The binder covered a surface of the target made of an exposed β-strand edge, the helix beside it and the neighbouring loops. The target was the ACT-like domain of a plant bHLH transcription factor from Pentapetalae, and the binder was a 64-residue minibinder. The structures and every effect on binding described here were computational judgements of a modelled interface, not measurements.

Target sequence: MASKLQKRMTLRRKLHVLKTLTNSKSEVKVEKVGEEFLVRVTCKKGQDVLVSILEAFEEMGLNVLQARVSCNYFLNIEAIVKAQDQGIDVREITQAVHKAIGKQDGEGTQIL

Starting binder: MEPTYTLDVRFKEPDMNDILREMLKVFQKMVDNPDSSFIKFKVDGRSFVAIRLDNNIIIYEEEQ

Computed backbone of the complex, before any changes:
């Protein structure tokens, strides 16, 4: 009985991933759990995306405690991070991760 | 059909980002280069091995 419901929920997730792929958009979700943050990312593959996201965490003073990375047509990242001594909130992390992903689609020159 | 590669890392200590960075670089290199089946690397005096087993990439720390 439970397997039928689980199969329907799995199909919903596959459809969501397909929509993300066809729209060429990234998805970033950040949730604060106690003093830690759960960061979930789905985006297009890129050779420097993983390092760029880690660099964003380092710039904000976030230590990565756990990470799971899955690579197929999409790059899927689940990370648990903890702020060292700063009052970082969910919106700052979300924006920084989106910026890190955006850097990979084209090296920007918009600084000037 | 594109295979799925997974890296799962858990740290007990803070300040492991340098180790994670190198793991991510090696992981990506092996994903991008199917002929690469074995890479040894060192970070902060700790030694690691990345191996390809079929469609999986496994990274582990070597014993002292």

At the start, the binder's first strand paired with the target's edge, its Tyr5, Leu7, Val9 and Phe11 making backbone hydrogen bonds to the target's Cys71, Val69, Ala67 and Leu65 respectively. The binder's first helix lay over the target's Leu50, Leu54 and Val64. Each round edited the running best, initially this design, and was compared with it.

Round 1 put serine in place of Gln28, a binder helix residue resting against the target's Gln47. Predicted binding was essentially unchanged, and the edit was not kept. Serine still reached Gln47, which suggested that this contact did not need a long side chain.

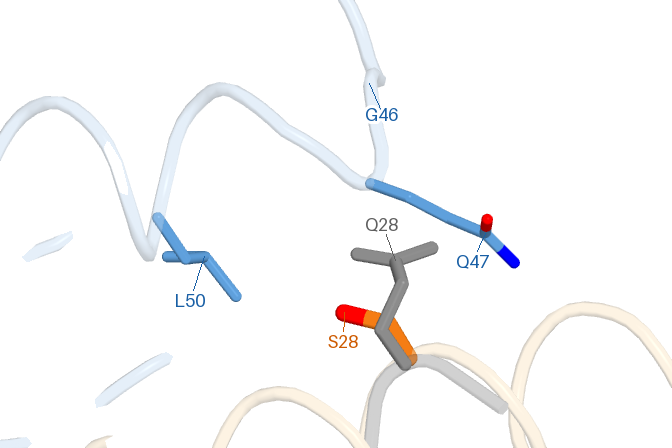
Serine in place of Gln28 near the target's Gly46, Gln47 and Leu50, with the old side chain gray, the new one orange and target residues blue. In every panel, a dashed line is a polar contact in that particular model; the discussion ignores those that don't recur across predictions.

Round 2 put threonine in place of Tyr5, whose backbone bonded to the target's Cys71, and phenylalanine in place of Leu20, which lay against the target's Leu54 and Val64. The pair was predicted to strengthen binding greatly and became the running best. Thr5 kept the backbone bond, while Phe20 added Ala67 to leucine's contacts. The binder's Thr4 and Thr6 gained hydrogen bonds to the target's Asn72 and Ser70, though its Asp8 lost a salt bridge to Arg68. The ring probably filled the hydrophobic space between helix and strand better, and threonine suits strands, but neither edit was tested alone.

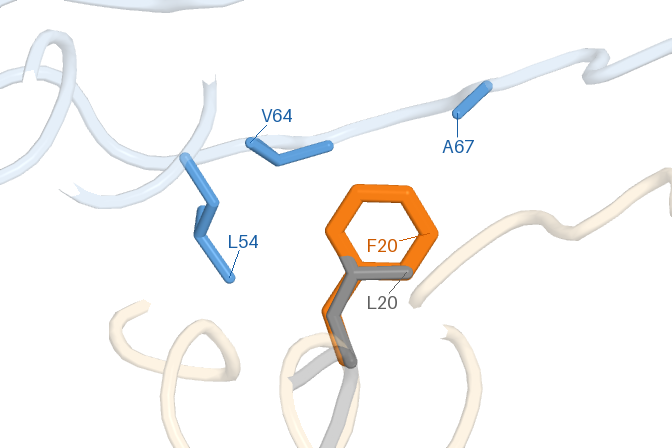
Phenylalanine in place of Leu20, with the target's Leu54, Val64 and Ala67.

Round 3 tried proline in place of Glu2, a loop residue that touched the target's Asn72 and hydrogen-bonded to the backbone of Tyr73. Predicted binding was improved, and the edit was carried forward. Proline sat against both residues, perhaps gaining more from a rigid ring beside the tyrosine than it lost with the hydrogen bond.

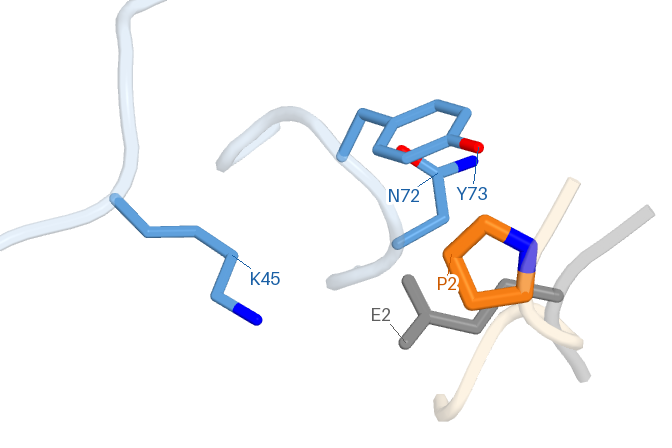
Proline in place of Glu2, with the target's Lys45, Asn72 and Tyr73.

Round 4 combined glutamate in place of Asp15, which grazed the target's Asn63 and Gln84, with tyrosine in place of Arg21, which lay on the target's Leu54 and formed a salt bridge with Glu58. This variant was far less likely to bind, by the model, and was dropped. It could not be placed reliably, so losing the salt bridge was only a possible cause.

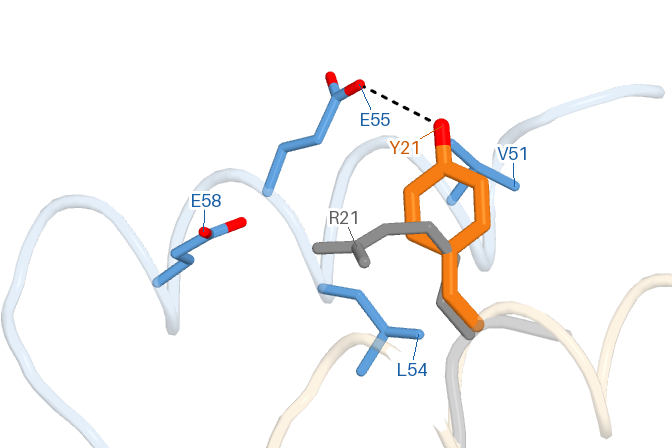
Tyrosine in place of Arg21, with the target's Val51, Leu54, Glu55 and Glu58.

In round 5 the edit was leucine in place of Asp18, whose negative charge sat near the target's Glu58. It was predicted to weaken binding and was set aside. Leucine made no consistent target contact, and the binder's Arg21 gained a salt bridge to the target's Glu55. Relieving repulsion would ordinarily help, so the contacts did not explain this result.

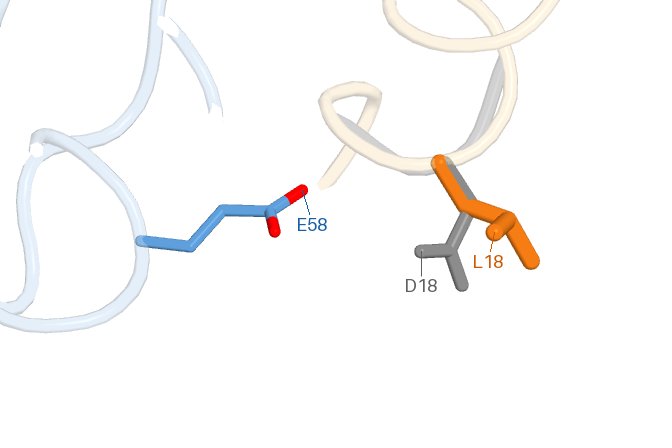
Leucine in place of Asp18, with the target's Glu58.

Round 6 used serine in place of Thr6, which leaned on the target's Arg68 and hydrogen-bonded to Ser70, and leucine in place of Phe11, which touched the target's Val64 and Leu65. Predicted binding was sharply reduced, and neither edit was kept. Ser6 lost threonine's hold and only brushed Val69 and Ser70. Leu11 kept its backbone bond but no longer nestled against Leu65. Both smaller side chains probably loosened the strand's fit.

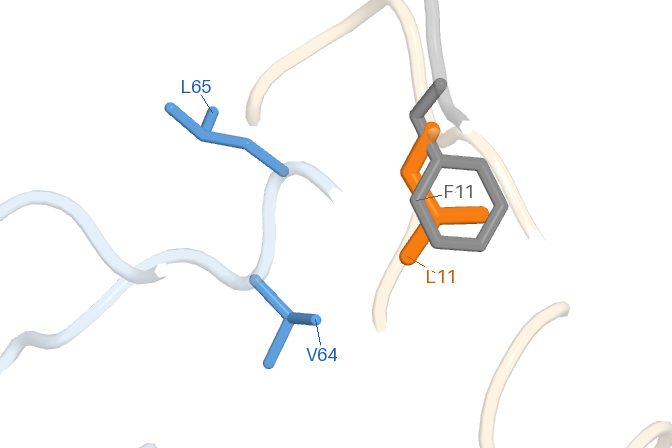
Leucine in place of Phe11, with the target's Val64 and Leu65.

Round 7 paired threonine in place of Arg10, which touched and hydrogen-bonded to the target's Gln66, with tyrosine in place of Arg21, the partner of the target's Leu54 and Glu58. The model predicted much weaker binding, so the running best stood. Thr10 still touched Gln66, without the hydrogen bond. Tyr21 spread over the target's Val51, Leu54 and Glu55 and bonded to the helix backbone, but the salt bridge was gone. A positive charge may have mattered more here than broad contact.

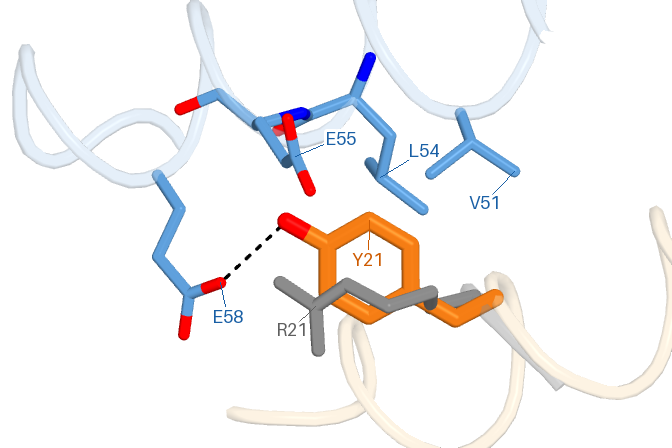
Tyrosine in place of Arg21, beside the target's Val51, Leu54, Glu55 and Glu58.

Round 8 put glutamate in place of both Asp15, at the fringe of the target's Asn63 and Gln84, and Asp18, near the target's Glu58. These edits were predicted to diminish binding severely and were discarded. No dependable arrangement of the complex emerged. The charges were unchanged, so the extra length may have disturbed the binder's loop or brought an acid closer to Glu58.

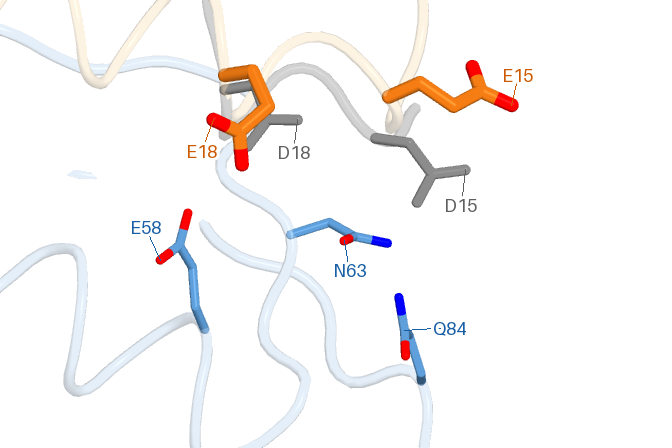
Glutamate in place of Asp15 and Asp18, with the target's Glu58, Asn63 and Gln84.

Round 9 introduced alanine in place of Thr6, which engaged the target's Arg68 and Ser70, and asparagine in place of Asp32, which just reached the target's Gln47. Predicted binding fell steeply, and the variant was abandoned. Ala6 touched Ser70 but could not hydrogen-bond through its side chain, and Asn32 had no lasting contact. As in round 6, the binder's Phe27 left the target's Cys71. The resemblance pointed toward Thr6, without isolating it.

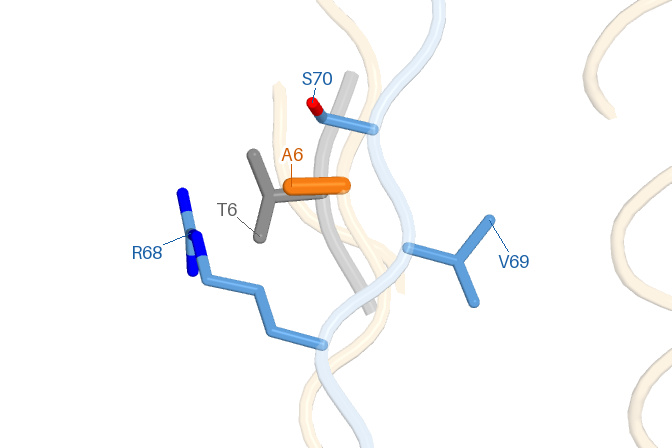
Alanine in place of Thr6, with the target's Arg68, Val69 and Ser70.

Round 10 tested aspartate in place of Leu7, backbone-paired with the target's Val69, and methionine in place of Phe11, which lay against the target's Val64 and Leu65. By the model, the result was much less likely to bind, and it was not kept. Its position on the target was uncertain. Aspartate is a poor strand former, and its charge may have been unwelcome amid hydrophobic neighbours.

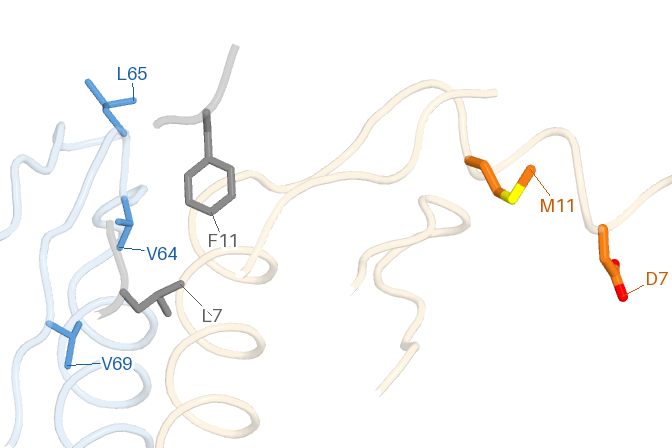
Methionine in place of Phe11 and aspartate in place of Leu7, laid onto the earlier design's pose, with the target's Val64, Leu65 and Val69.

Round 11 put tryptophan in place of Phe11, the binder's ring beside the target's Val64 and Leu65. This alone was predicted to weaken binding drastically, and phenylalanine stayed. The model found no convincing way to seat the binder. Together with the leucine and methionine variants, this suggested a space suited to phenylalanine's particular size and shape.

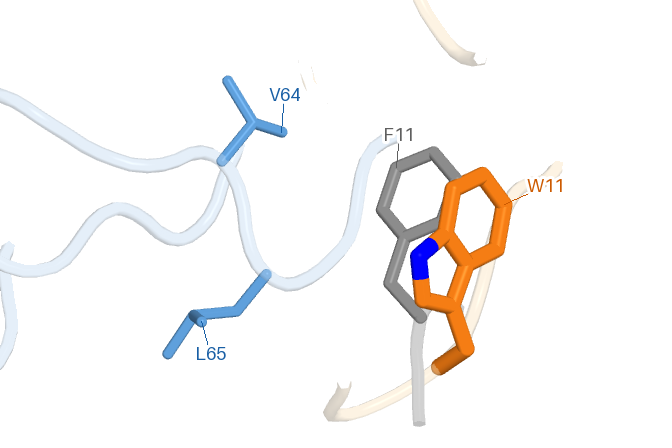
Tryptophan in place of Phe11, with the target's Val64 and Leu65.

Round 12 brought glutamine in place of Met1, which rested on the target's Tyr73, and glutamate in place of Gln28, by then only skimming the target's Gly46, Gln47 and Leu50. The combination was predicted to boost binding and became the running best. Gln1 hardly reached Tyr73. Glu28 settled against Leu50 and hydrogen-bonded to the backbone of the target's Asp48, despite their like charges, while the binder's Asp32 gained a salt bridge to the target's Lys45. Firmer anchoring of this end of the helix was a plausible reason, though the edits were not separated.

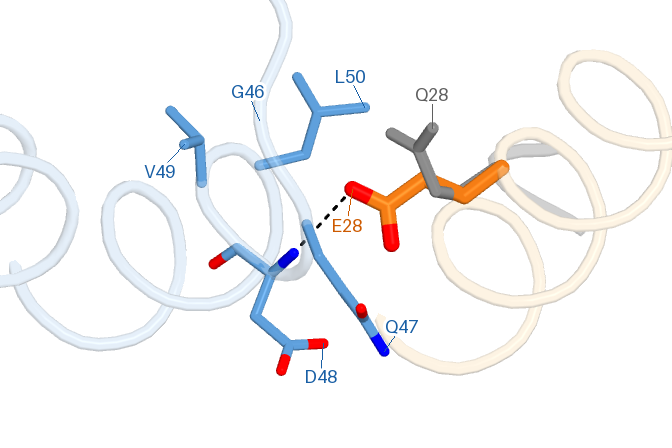
Glutamate in place of Gln28, with the target's Gly46, Gln47, Asp48, Val49 and Leu50.

Round 13 put serine in place of Asp8, again salt-bridged to the target's Arg68, and leucine in place of Phe27, which spanned the target's Leu50, Val69 and Cys71. Predicted binding was reduced, and both edits were dropped. Ser8 only grazed Ala67 and Arg68, and Leu27 retained just Val69. Either the lost charge pair or the thinner hydrophobic cover could have been responsible.

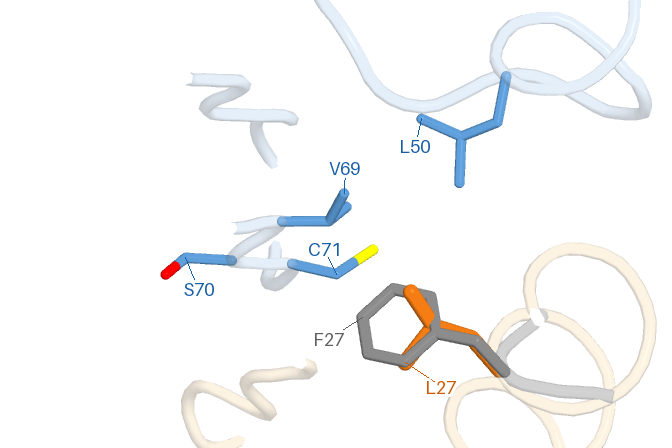
Leucine in place of Phe27, with the target's Leu50, Val69, Ser70 and Cys71.

Round 14 joined tryptophan in place of Phe11, next to the target's Val64 and Leu65, with phenylalanine in place of Val31, which touched the target's Cys71. The variant was far less likely to bind, by the model, and was rejected. No trustworthy complex was obtained. Tryptophan had done the same alone, so little could be learned about position 31.

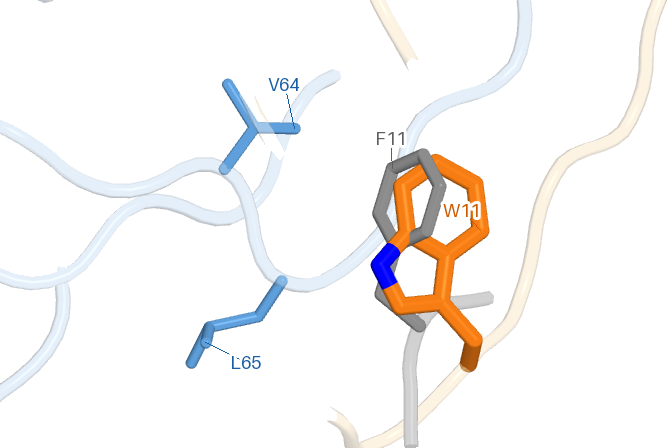
Tryptophan in place of Phe11, beside the target's Val64 and Leu65.

Round 15 tried alanine in place of Leu24, which covered the target's Leu50 and Leu54, and glutamate in place of Lys25, which lay against the target's Val51. The pair was predicted to diminish binding and went no further. Ala24 reached only Leu50, and Glu25 scarcely met Val51. The binder's Asn17 and Arg21 also slipped off Leu54, suggesting a looser fit between the helices.

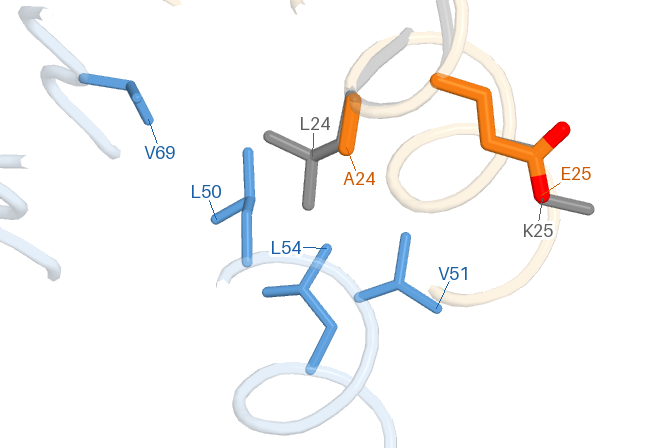
Alanine in place of Leu24 and glutamate in place of Lys25, with the target's Leu50, Val51, Leu54 and Val69.

Round 16 used valine in place of Leu7, paired with the target's Val69, and phenylalanine in place of Asn17, which touched the target's Leu54 and Glu58 and hydrogen-bonded to the backbone of Leu62 and Val64. Predicted binding was greatly reduced, leaving the running best as it was. The model could not settle on a placement. Phenylalanine cannot supply asparagine's side-chain hydrogen bonds, though the valine may also have contributed.

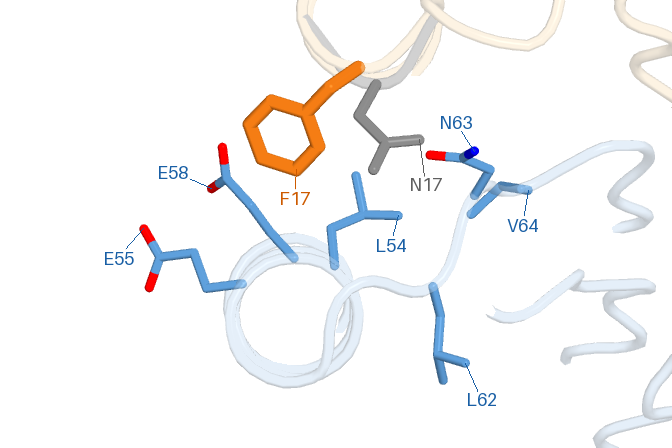
Phenylalanine in place of Asn17, with the target's Leu54, Glu55, Glu58, Leu62, Asn63 and Val64.

Round 17 put threonine in place of Leu7, opposite the target's Val69, and glutamine in place of Arg21, which touched the target's Val51 and Leu54 and paired with Glu58. Binding was predicted to weaken markedly, and neither edit survived. The modelled complex was too uncertain to read. Threonine is smaller and more polar than leucine, and glutamine lacks arginine's charge, so either could have mattered.

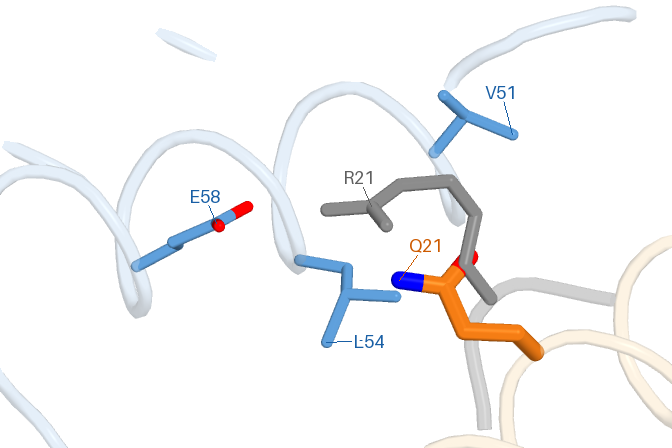
Glutamine in place of Arg21, with the target's Val51, Leu54 and Glu58.

Round 18 combined lysine in place of Arg10, which rested on the target's Gln66, with tyrosine in place of Asp18, close to the target's Glu58. Predicted binding was improved, making this the running best. Lys10 kept the Gln66 contact, and Tyr18 had no regular partner on the target. The charge repulsion was gone, but leucine had removed it too and fared worse, so the gain remained unexplained.

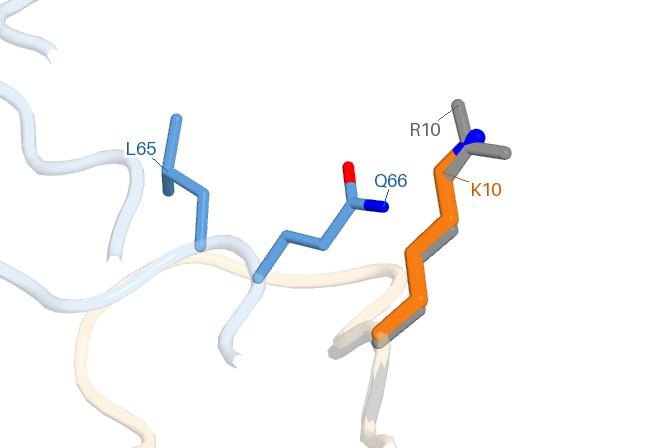
Lysine in place of Arg10, with the target's Leu65 and Gln66.

Round 19 tested serine in place of Arg21, now touching the target's Leu54 and salt-bridged to Glu55 and Glu58, and tyrosine in place of Val31, which met the target's Cys71. The edits were predicted to diminish binding heavily and were not kept. Ser21 only skimmed Val51 and Leu54. Tyr31 extended to the target's Lys45 and Asn72, bonding to the latter's backbone, but that apparently did not offset the lost salt bridges.

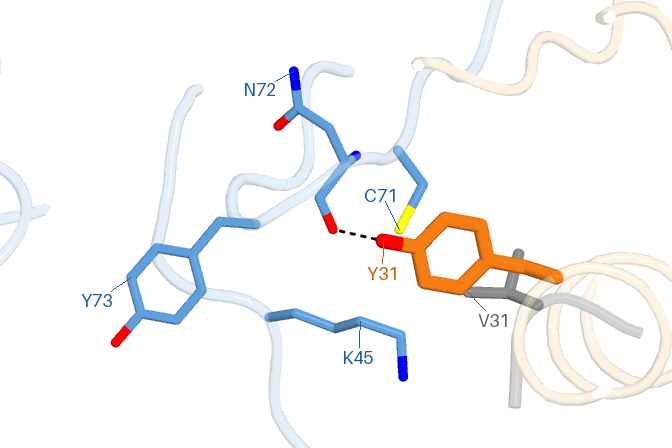
Tyrosine in place of Val31, with the target's Lys45, Cys71, Asn72 and Tyr73.

The overall best was the design from round 18, carrying Gln1, Pro2, Thr5, Lys10, Tyr18, Phe20 and Glu28. Its interface was modelled with confidence, and it was predicted to bind far better than the starting design.

Final binder: QPPTTTLDVKFKEPDMNYIFREMLKVFEKMVDNPDSSFIKFKVDGRSFVAIRLDNNIIIYEEEQ

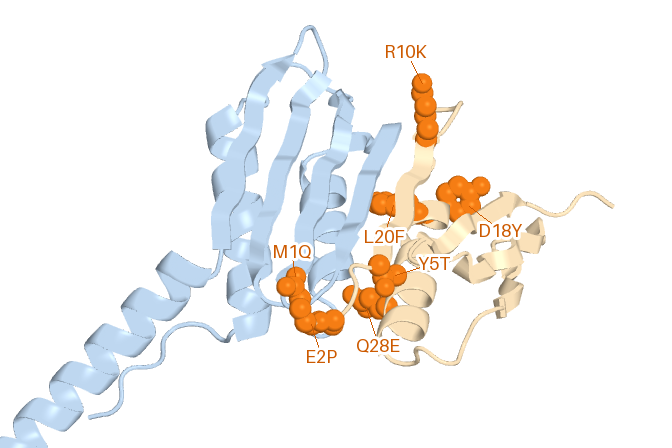
The whole final complex, with the target pale blue, the binder pale orange and side chains that differ from the start as orange spheres.

For this target, the predictions favored a binder strand paired with the edge from Leu65 to Cys71. On that strand they favored threonine at 6 for the target's Ser70, leucine at 7, aspartate at 8 for Arg68 and phenylalanine at 11 for Leu65, preceded by proline at 2 against Tyr73. On the binder's helix, they favored large hydrophobic side chains, with Phe20, Leu24 and Phe27 covering the target's Leu50, Leu54, Val64, Ala67, Val69 and Cys71. Polar anchors bordered that patch: the binder's Asn17 reached the target's backbone, its Arg21 met Glu55 and Glu58, and its Asp32 met Lys45.

The changes to avoid, by these predictions, were tryptophan at 11, leucine at 18, smaller side chains at 6, 24 or 27, replacements for Leu7 or Asn17, glutamate at 15, and loss of the positive charge at 21. Only the first two were tested alone, so the rest remained inferences from paired edits.